Researcher: The target is a Sel1 repeat family protein from Thiothrix: MSKFPLLAFLVVFSVSANESPPTSPVPTPTNEIILDLQSEDPYVQNNLGWKYESGNGVPRNDSEAVKWFRKSAEQGNPYGQFNLGWMYENGRGIPHDLTQARQWYQRAATQGLGYAQEAMLRLGQQ

The starting binder is a nanobody, numbered sequentially along its chain: QVQLVESGGGLVQAGGSLRLSCVVSGSISDDDAMGWYRQAPGKQRELVAAILGYGRTIYVDSVKGRFTISKDNAKKTVYLQMNSLKPEDTADYFCNLEYGLLLGDSVWGQGTQVTVSS

Computed backbone of the complex, before any changes:
Amino acid sequence: MSKFPLLAFLVVFSVSANESPPTSPVPTPTNEIILDLQSEDPYVQNNLGWKYESGNGVPRNDSEAVKWFRKSAEQGNPYGQFNLGWMYENGRGIPHDLTQARQWYQRAATQGLGYAQEAMLRLGQQ
Amino acid sequence: QVQLVESGGGLVQAGGSLRLSCVVSGSISDDDAMGWYRQAPGKQRELVAAILGYGRTIYVDSVKGRFTISKDNAKKTVYLQMNSLKPEDTADYFCNLEYGLLLGDSVWGQGTQVTVSS
């Protein structure tokens, strides 16, 4: 009479497909930045533009800053309009263009933004 | 309800220095913009200096190199260090807070008088 060995192990390992680990010490965006990238709020868009312009939470990127300032500016945010004008005036992330700078500053100034009104005075002397 | 209280004004001789302070009775964040404006008798209020929510500073040409704006979020305070003062700097100085960079949602202090004698 033989004994039955009870052996019933079924170990199922789920295999997750992982991306390769980062190969460099390049900073990754914070969770706040990732959520901001999905926002349609012109205030959030303007702040995201500033974070790229200054390198806050992401590597500095003037072209990305311009993109986000433009999204904000086109929605009528006067700070976005001012910042986009400033990027044009300084040729940061976009070719230098004083005509565009004045146009964007004028829109912000018409909304009563003191910073843009000062920029118009400075540029209006040309 | 947020209130701004300016201090540090007074009478000073030309070439002297003053440090203005503006204490905020509420919370301020890195996103808030703060500025100093001034108004001489019979003139319109004009921007003097601002610190944007991103740390970018703005100065009018007449004060560049003489005035420095700074912000301390932990103390809820914005400062205007005024050096090499001129009689033309005589005015009421007002602190301004613009919440979240939203248009039309701003707060003003009561002002502090600066008088620069020759």
């Amino acid at each position: 009479m033989s004994k039955f060995p009870l052996l019933a192990f079924l170990v199922v390992f789920s295999v997750s497909a992982n991306e390769s680990p980062p190969t460099s010490p390049v900073p990754t965006p914070t969770n706040e930045i990732i959520l901001d990238l999905q926002s349609e709020d012109p205030y959030v868009q303007n702040n995201l533009g500033w974070k790229y312009e200054s390198g806050n939470g992401v590597p500095r990127n003037d072209s990305e800053a311009v993109k986000w300032f433009r999204k904000s500016a086109e929605q009528g945010n006067p700070y976005g309009q001012f910042n986009l004008g400033w990027m044009y005036e300084n040729g940061r992330g976009i070719p230098h263009d004083l005509t565009q700078a004045r146009q964007w500053y004028q829109r912000a100034a018409t909304q009563g933004l003191g910073y843009a009104q000062e920029a118009m005075l400075r540029l209006g002397q040309q | 309800q947020v209130q701004l209280v300016e201090s540090g004004g007074g009478l000073v001789q030309a070439g002297g220095s003053l440090r203005l302070s503006c204490v905020v009775s509420g919370s301020i964040s890195d996103d808030d913009a703060m500025g100093w404006y001034r108004q001489a008798p019979g003139k319109q209020r004009e921007l003097v200096a601002a610190i944007l929510g991103y740390g970018r500073t703005i100065y009018v040409d007449s004060v560049k190199g003489r005035f420095t704006i700074s912000k301390d979020n932990a103390k809820k305070t914005v400062y205007l260090q005024m050096n090499s003062l001129k009689p033309e700097d005589t005015a009421d100085y007002f602190c301004n807070l613009e919440y979240g960079l939203l248009l039309g949602d701003s707060v003003w202090g009561q002002g502090t008088q600066v008088t620069v004698s020759s």

Modeller: All structures and outcomes here are computed from a structural model, so they are plausible predictions that no measurement has confirmed.

Researcher: The first trial makes D31Q, R56L, L102M and L103Y in the binder. What happens?

Modeller: The variant is predicted to bind more weakly. The substitutions span all three binding loops, but neither version can be placed reliably on the target, so contacts cannot explain the difference. The starting sequence remains the working design.

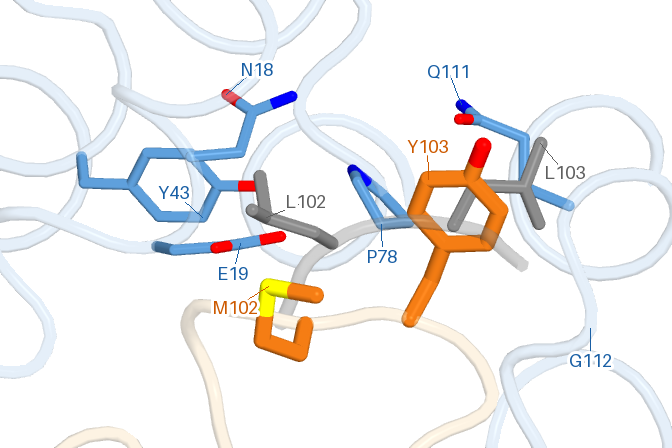
L103Y and L102M with target Tyr43, Pro78 and Gln111, showing old side chains in gray, new ones in orange and target residues in blue. These views use one predicted model apiece and draw its polar contacts as dashes; a bond that most other predictions lack is treated as absent in the text.

Researcher: What about Y54F and G55P in CDR2, with E98S and L101P in CDR3?

Modeller: The calculation disfavors them, and they are dropped. Two prolines restrict the backbone while a hydroxyl and a negative charge disappear, but the binding position is still uncertain and the cause stays open.

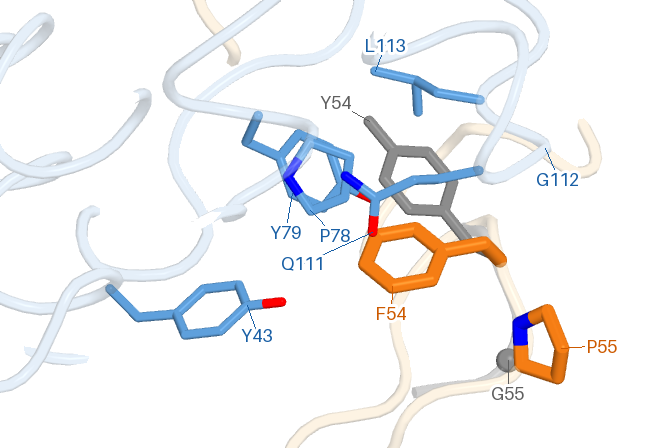
Y54F and G55P, overlaid beside target Tyr43, Tyr79 and Leu113.

Researcher: And L103P alone?

Modeller: It is predicted to improve binding. The nanobody now takes a defined position, with Pro103 of CDR3 resting against target Tyr43. Proline stiffens a loop and its ring sits well on aromatic side chains, either of which may help here. L103P enters the working design.

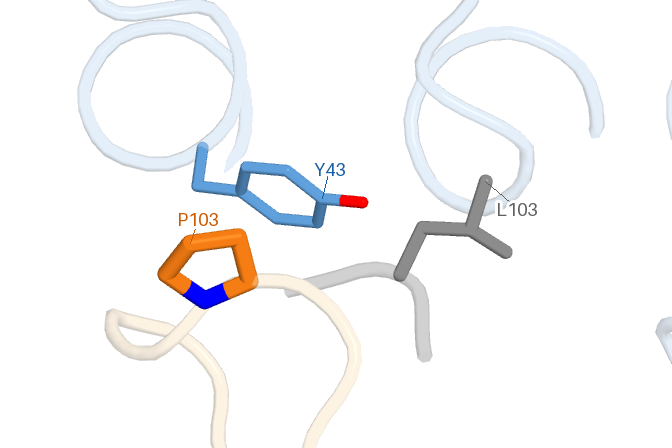
L103P, overlaid beside target Tyr43.

Researcher: How do D31V, G100V and L101F fare?

Modeller: This variant is expected to be a much stronger binder, and all three are kept. The nanobody shifts on the target. Where Gly100 only grazed target Tyr43 and Asn47, Val100 packs against both, and Phe101 lies on Tyr43 and Val44, whereas the leucine met Asn47.

In CDR1, Asp31 lay against target Asn47, while Val31 just brushes Trp50. Its binder neighbors gain hydrogen bonds, Asp30 to target Asn47 and Asp32 to Asn46 and Trp50, although binder Ile58 leaves target Phe82. Better nonpolar cover for Tyr43 and a better seated CDR1 may both contribute, but this trial cannot apportion the credit.

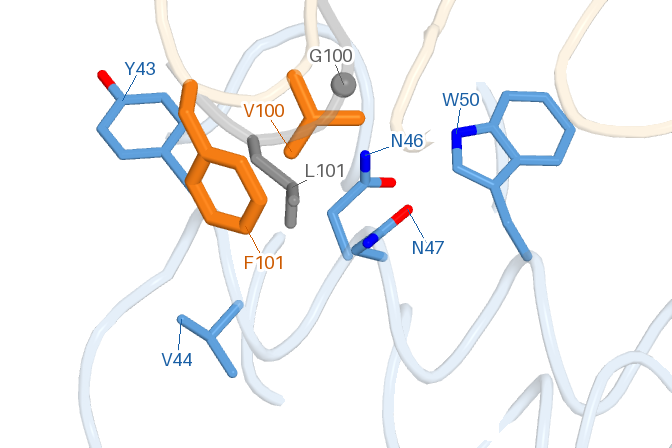
L101F and G100V with target Tyr43, Val44 and Asn47.

Researcher: What do Y54F, Y99P and L102Y do?

Modeller: They are predicted to impair binding and are not adopted. Phe54 keeps the tyrosine's contacts with target Trp50, Ser54 and Asn56 but loses Lys51. Pro99 and Tyr102 replace residues with no stable contact and lightly touch target Tyr43, with Pro99 also grazing Tyr79. Binder Glu98 gains packing on target Leu113, and Val100 on Tyr79, but the hydrogen bonds from binder Asp30 and Asp32 disappear. The losses may outweigh the added packing.

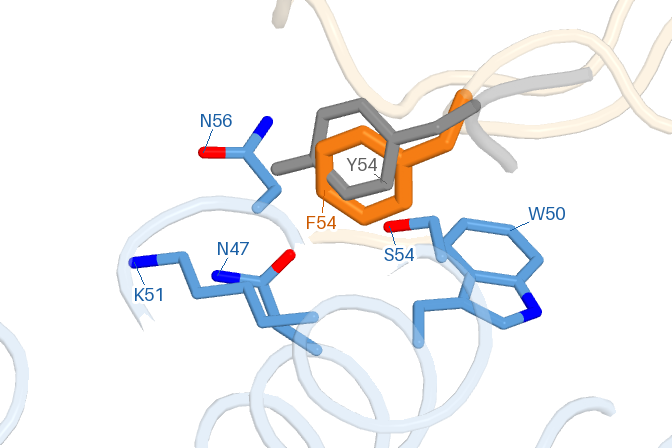
Y54F with target Trp50, Lys51, Ser54 and Asn56.

Researcher: What does V31D do by itself?

Modeller: The predicted binding is far weaker, so Val31 stays. Restoring the aspartate leaves no dependable binding position, even though the valine hardly touches target Trp50. Its value may be indirect: it interrupts a run of three aspartates in the binder, whose mutual repulsion or cost of burial could unsettle CDR1 in this arrangement.

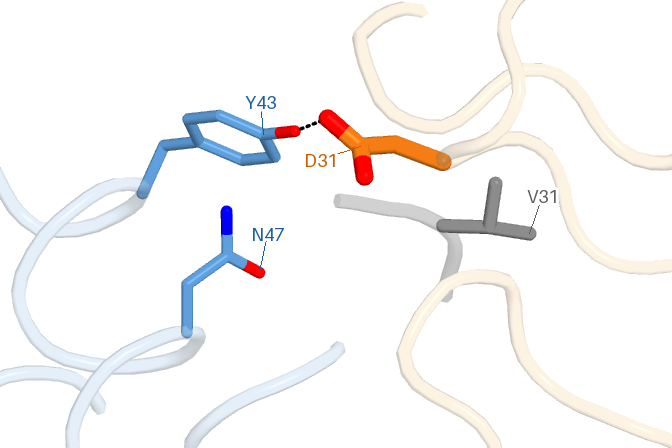
V31D with target Tyr43 and Asn47.

Researcher: How about D30Y, D32E and E98I?

Modeller: The calculation strongly disfavors the set, and it is discarded. In the working design, Asp30 hydrogen-bonds to target Asn47, Asp32 to Asn46 and Trp50, and Glu98 to Tyr79. The variant cannot be placed reliably. Replacing Asp30 removes a negative charge close to target Glu32, but any relief is probably outweighed by removing or displacing all three carboxylates.

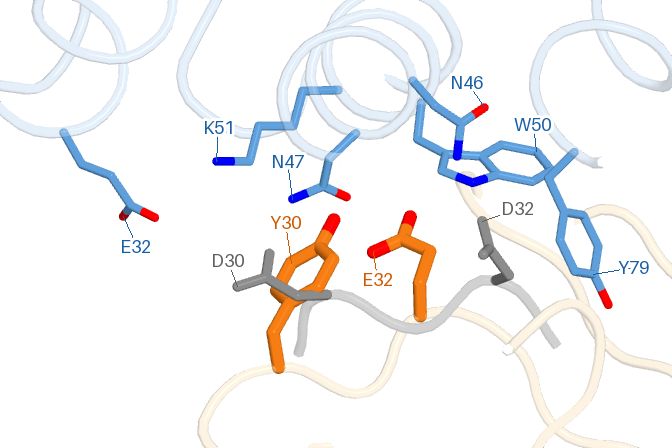
D32E and D30Y, overlaid beside target Glu32, Asn46, Asn47 and Trp50.

Researcher: What happens with Y54F on its own?

Modeller: It is predicted to bind much more weakly, so Tyr54 is retained. The ring still lies against target Trp50, Lys51, Ser54 and Asn56. Elsewhere, binder Ile58 gains contact with target Phe82, and binder Asp30 loses its hydrogen bond to Asn47. Only a hydroxyl has been removed, which suggests that it matters, although these modest contact changes do not explain so large an effect.

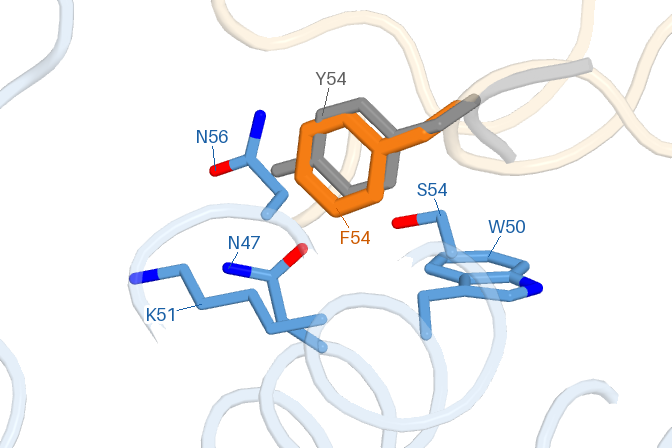
Y54F with target Asn47, Trp50, Lys51, Ser54 and Asn56.

Researcher: And D32E, G53S, Y54L and P103R together?

Modeller: That is expected to be a far weaker binder, and the working design stands. No trustworthy placement emerges. The set lengthens the hydrogen-bonding Asp32, adds a side chain where Gly53 skims target Trp50, removes the aromatic ring of Tyr54 and puts a flexible, charged residue where Pro103 meets target Tyr43. Any of these could be responsible.

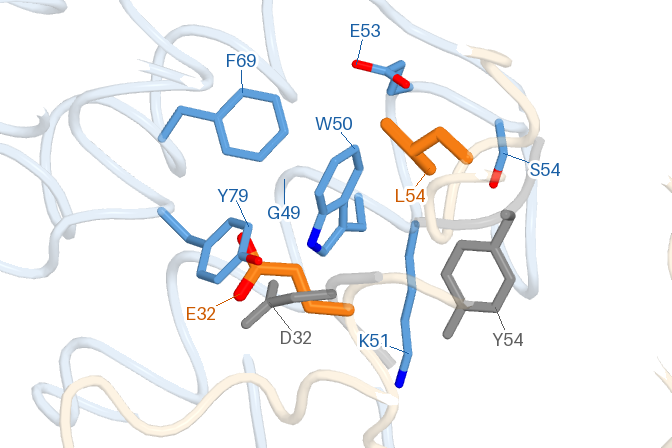
Y54L and D32E, overlaid beside target Trp50, Lys51 and Tyr79.

Researcher: What is the effect of F101L alone?

Modeller: It is predicted to impair binding sharply. Phe101 lies against target Tyr43 and Val44, whereas leucine finds no lasting contact, and binder Asp30 loses its bond to target Asn47. New packing by binder Ile58 on target Phe82 and Val60 on Glu118 does not compensate. In this loop arrangement, the larger, flat ring seems to reach a surface that leucine cannot. Phe101 stays.

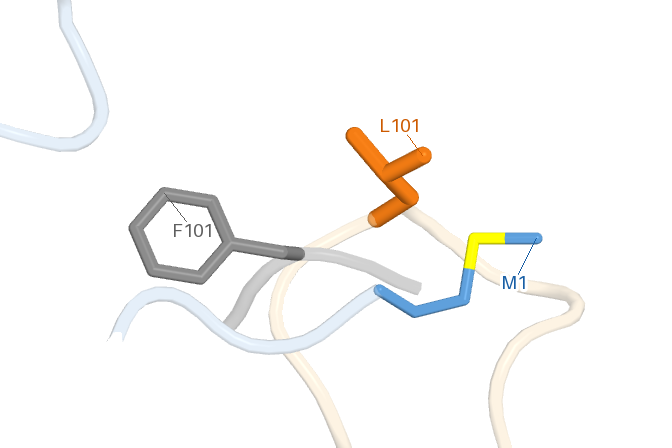
F101L, overlaid beside target Met1.

Researcher: What comes of Y54Q, R56T and V100D?

Modeller: They are heavily disfavored by the calculation and left out, with no reliable placement for the variant. Binder Arg56 normally lies against target Trp50 and Trp86, forms a salt bridge with Glu53 and hydrogen-bonds to Asn83. A long, positive side chain suits that aromatic and acidic patch, and threonine offers neither reach nor charge. The binder also loses the Tyr54 ring and gains a charge where Val100 met target Tyr43, so no single cause can be named.

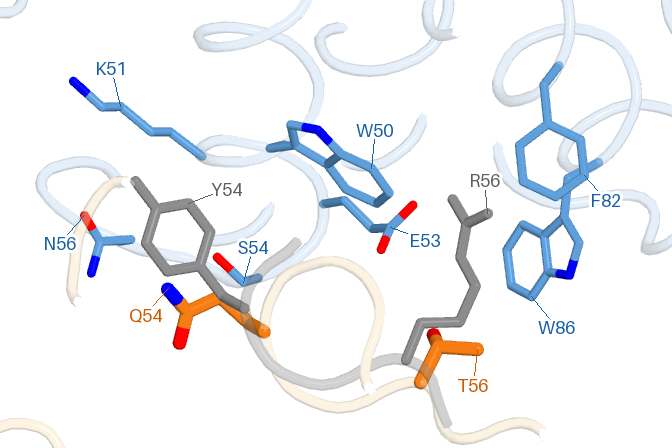
Y54Q and R56T, overlaid beside target Trp50, Glu53 and Trp86.

Researcher: How does the trial of D32L, L52M and G53F turn out?

Modeller: Much weaker binding is predicted, and none is kept. The variant has no well-defined position. Leucine cannot make the side-chain hydrogen bonds of binder Asp32, methionine reshapes the residue that fits against target Trp50, Phe82 and Tyr115, and phenylalanine may be too bulky where binder Gly53 approaches Trp50.

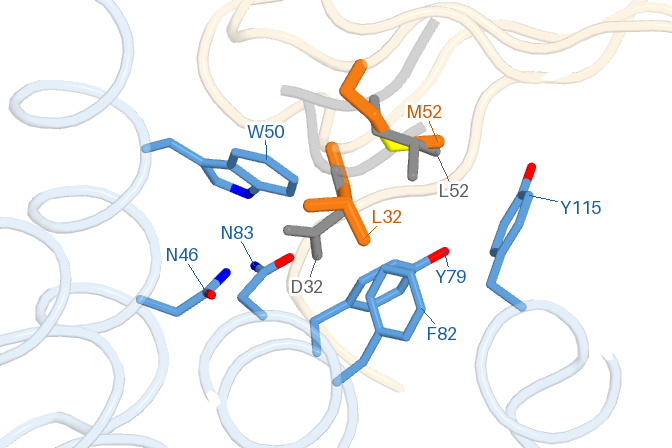
D32L and L52M, overlaid beside target Asn46, Trp50, Phe82 and Tyr115.

Researcher: What about A33D, Y99P, V100S and L102Y?

Modeller: This variant is predicted to bind more tightly and becomes the working design. Asp33 keeps the alanine's packing on target Tyr115 and adds a hydrogen bond to it. Ser100 sits against target Tyr79, where valine had contacted Tyr43 and Asn47. Pro99 lightly touches target Tyr43 and Tyr79, and Tyr102 grazes Tyr43; neither predecessor held a contact.

The binder's Asp30 and Asp32 lose their hydrogen bonds, but its Ile58 now meets target Phe82, and its framework residues Tyr37 and Val60 reach target Gly114 and Glu118, respectively. A better grip around Tyr115 plausibly repays the loss. Y99P and L102Y also appeared in a disfavored set with Y54F, so the accompanying substitutions matter, and none of these four can be credited alone.

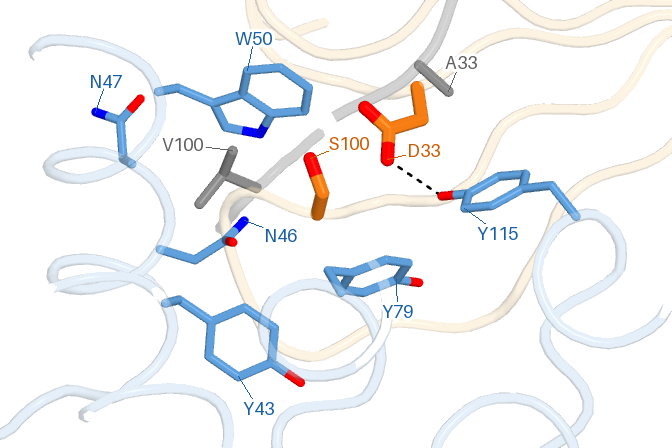
V100S and A33D with target Tyr43, Asn47, Tyr79 and Tyr115.

Researcher: What follows from E98G, S100G, F101L and P103D?

Modeller: The result is expected to be a weaker binder and is set aside. Binder Glu98 hydrogen-bonds to target Tyr79 and packs against it, Leu113 and Tyr115, whereas glycine merely brushes Tyr79. Gly100 trades the serine's packing on Tyr79 for a faint touch on Tyr43. Leu101 and Asp103 preserve their predecessors' contacts with target Asn47 and Tyr43. Although binder Val31 and Pro99 gain some packing, the two glycines probably cost more by removing side chains and loosening CDR3.

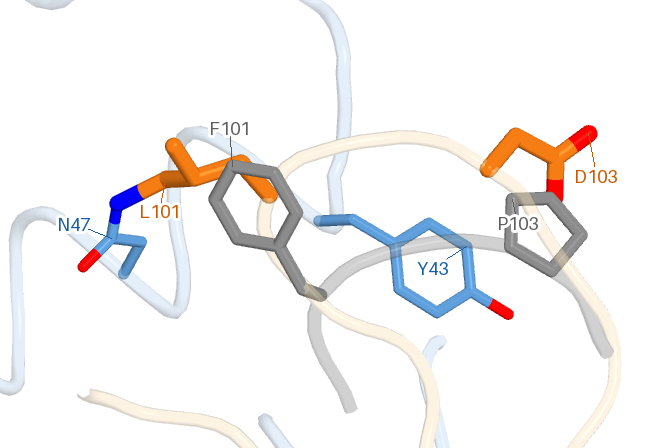
F101L and P103D with target Tyr43 and Asn47.

Researcher: And L52P as a single substitution?

Modeller: It is predicted to impair binding greatly, so Leu52 remains. The leucine bridges target Trp50, Phe82 and Tyr115, while proline holds no stable contact. The nanobody shifts, bringing its Ala50 onto target Tyr115 but taking its Tyr54 off Trp50, Lys51 and Ser54. Leucine's branched, nonpolar side chain appears to fill the space among those rings, and proline may also distort the CDR2 backbone.

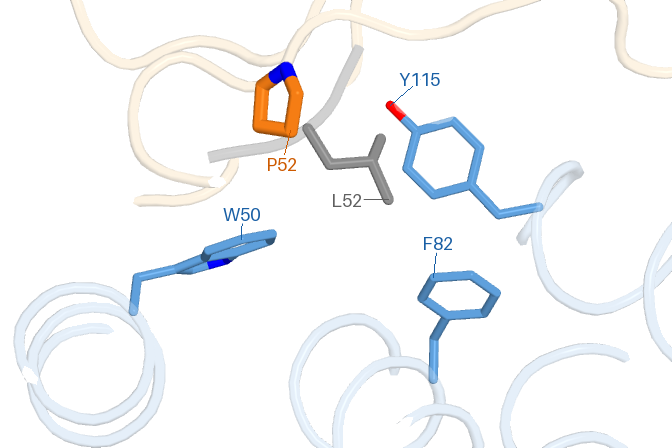
L52P with target Trp50, Phe82 and Tyr115.

Researcher: How do L52Y, G53A and Y54L compare with the working design?

Modeller: The calculation strongly disfavors them, and they are not carried forward. The binding position becomes uncertain. Tyrosine may crowd the aromatic cluster around binder Leu52, and alanine adds bulk near target Trp50. Binder Tyr54 now hydrogen-bonds to target Asn47 in the working design, besides packing with its ring, and leucine has neither hydroxyl nor ring.

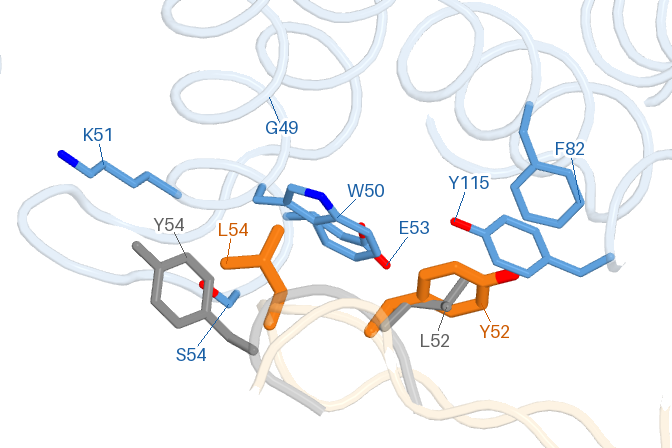
Y54L and L52Y, overlaid beside target Trp50, Lys51, Phe82 and Tyr115.

Researcher: What do L52Q, G53N, R56M and Y102W give?

Modeller: The variant is predicted to bind far more weakly, leaving the working design unchanged. It cannot be positioned with confidence. Polar amides replace binder Leu52 and Gly53 beside target Trp50, and methionine cannot reproduce the arginine's salt bridge to target Glu53. Since binder Tyr102 only skims target Tyr43, the CDR2 substitutions seem the likelier cause, though the larger tryptophan could contribute.

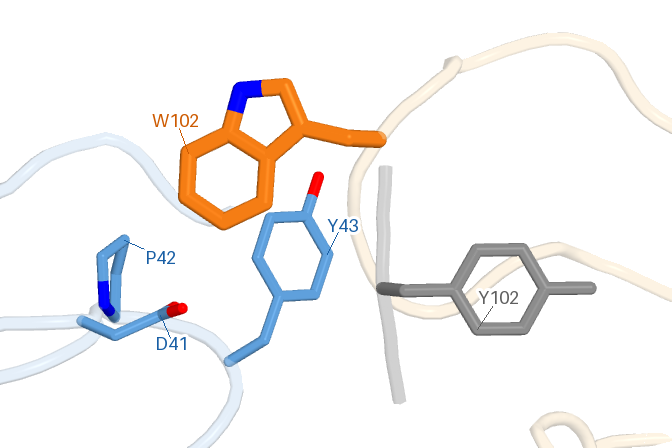
Y102W, overlaid beside target Asp41, Pro42 and Tyr43.

Researcher: And Y54D, R56S, P99A and S100T?

Modeller: This is expected to be a much weaker binder and is not kept. It too lacks a reliable placement. Two large binder side chains that cover target Trp50 become small ones, and CDR2 grows more negative near target Glu53. That could account for the outcome, but the substitutions at binder positions 99 and 100, beside target Tyr79, are not tested separately.

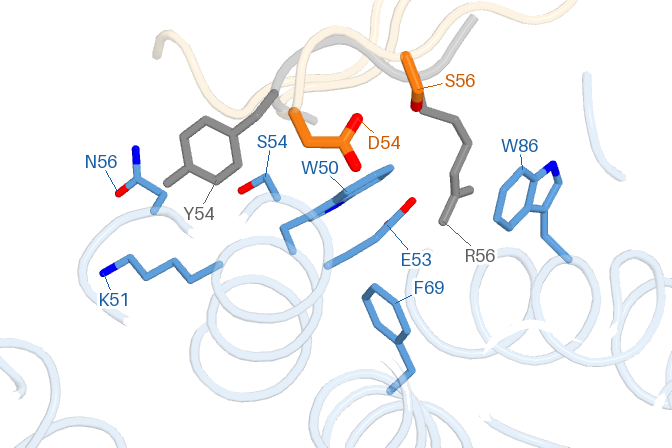
R56S and Y54D, overlaid beside target Trp50, Glu53 and Trp86.

Researcher: Which design is best overall, and what does this target want from a binder?

Modeller: The design from the thirteenth trial is predicted to bind much more tightly than the start, with a confidently modelled interface. It carries D31V, A33D, Y99P, G100S, L101F, L102Y and L103P.

Its sequence is: QVQLVESGGGLVQAGGSLRLSCVVSGSISDVDDMGWYRQAPGKQRELVAAILGYGRTIYVDSVKGRFTISKDNAKKTVYLQMNSLKPEDTADYFCNLEPSFYPGDSVWGQGTQVTVSS

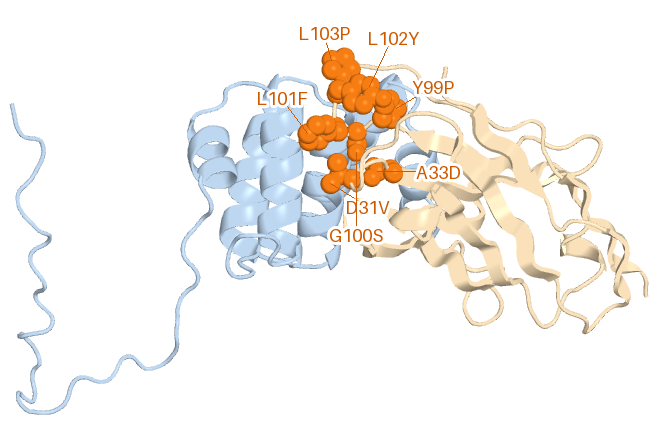
The whole final complex, with the target pale blue, the binder pale orange and side chains that differ from the start as orange spheres.

Modeller: The predictions favor a binder that covers the aromatic side chains on the target's helices and pairs with the polar groups among them. The core is CDR2, unchanged from the start. It offers a branched, nonpolar Leu52 among target Trp50, Phe82 and Tyr115; a Tyr54 that lies on Trp50 and hydrogen-bonds to Asn47; and a long, positive Arg56 against Trp50, Trp86 and Glu53. Single substitutions support Leu52 and Tyr54, while the case for Arg56 and a small Gly53 rests on contacts and combined changes.

Around that core, the favored design has acidic hydrogen-bond partners for the target's tyrosines, Asp33 for Tyr115 and Glu98 for Tyr79, with a small Ser100 also against Tyr79. Its Pro103 rests on target Tyr43 and its Phe101 on Asn47. Both, along with the uncharged Val31, have support from single substitutions in earlier working designs. Binder Tyr37, Leu47, Ile58 and Val60 extend the packing across target Phe82, Gly114, Tyr115 and Glu118.

The predictions argue against proline at binder position 52, removing the Tyr54 hydroxyl, and restoring Asp31 or Leu101. They also disfavor combinations that enlarge Gly53, neutralize Arg56 or replace Glu98.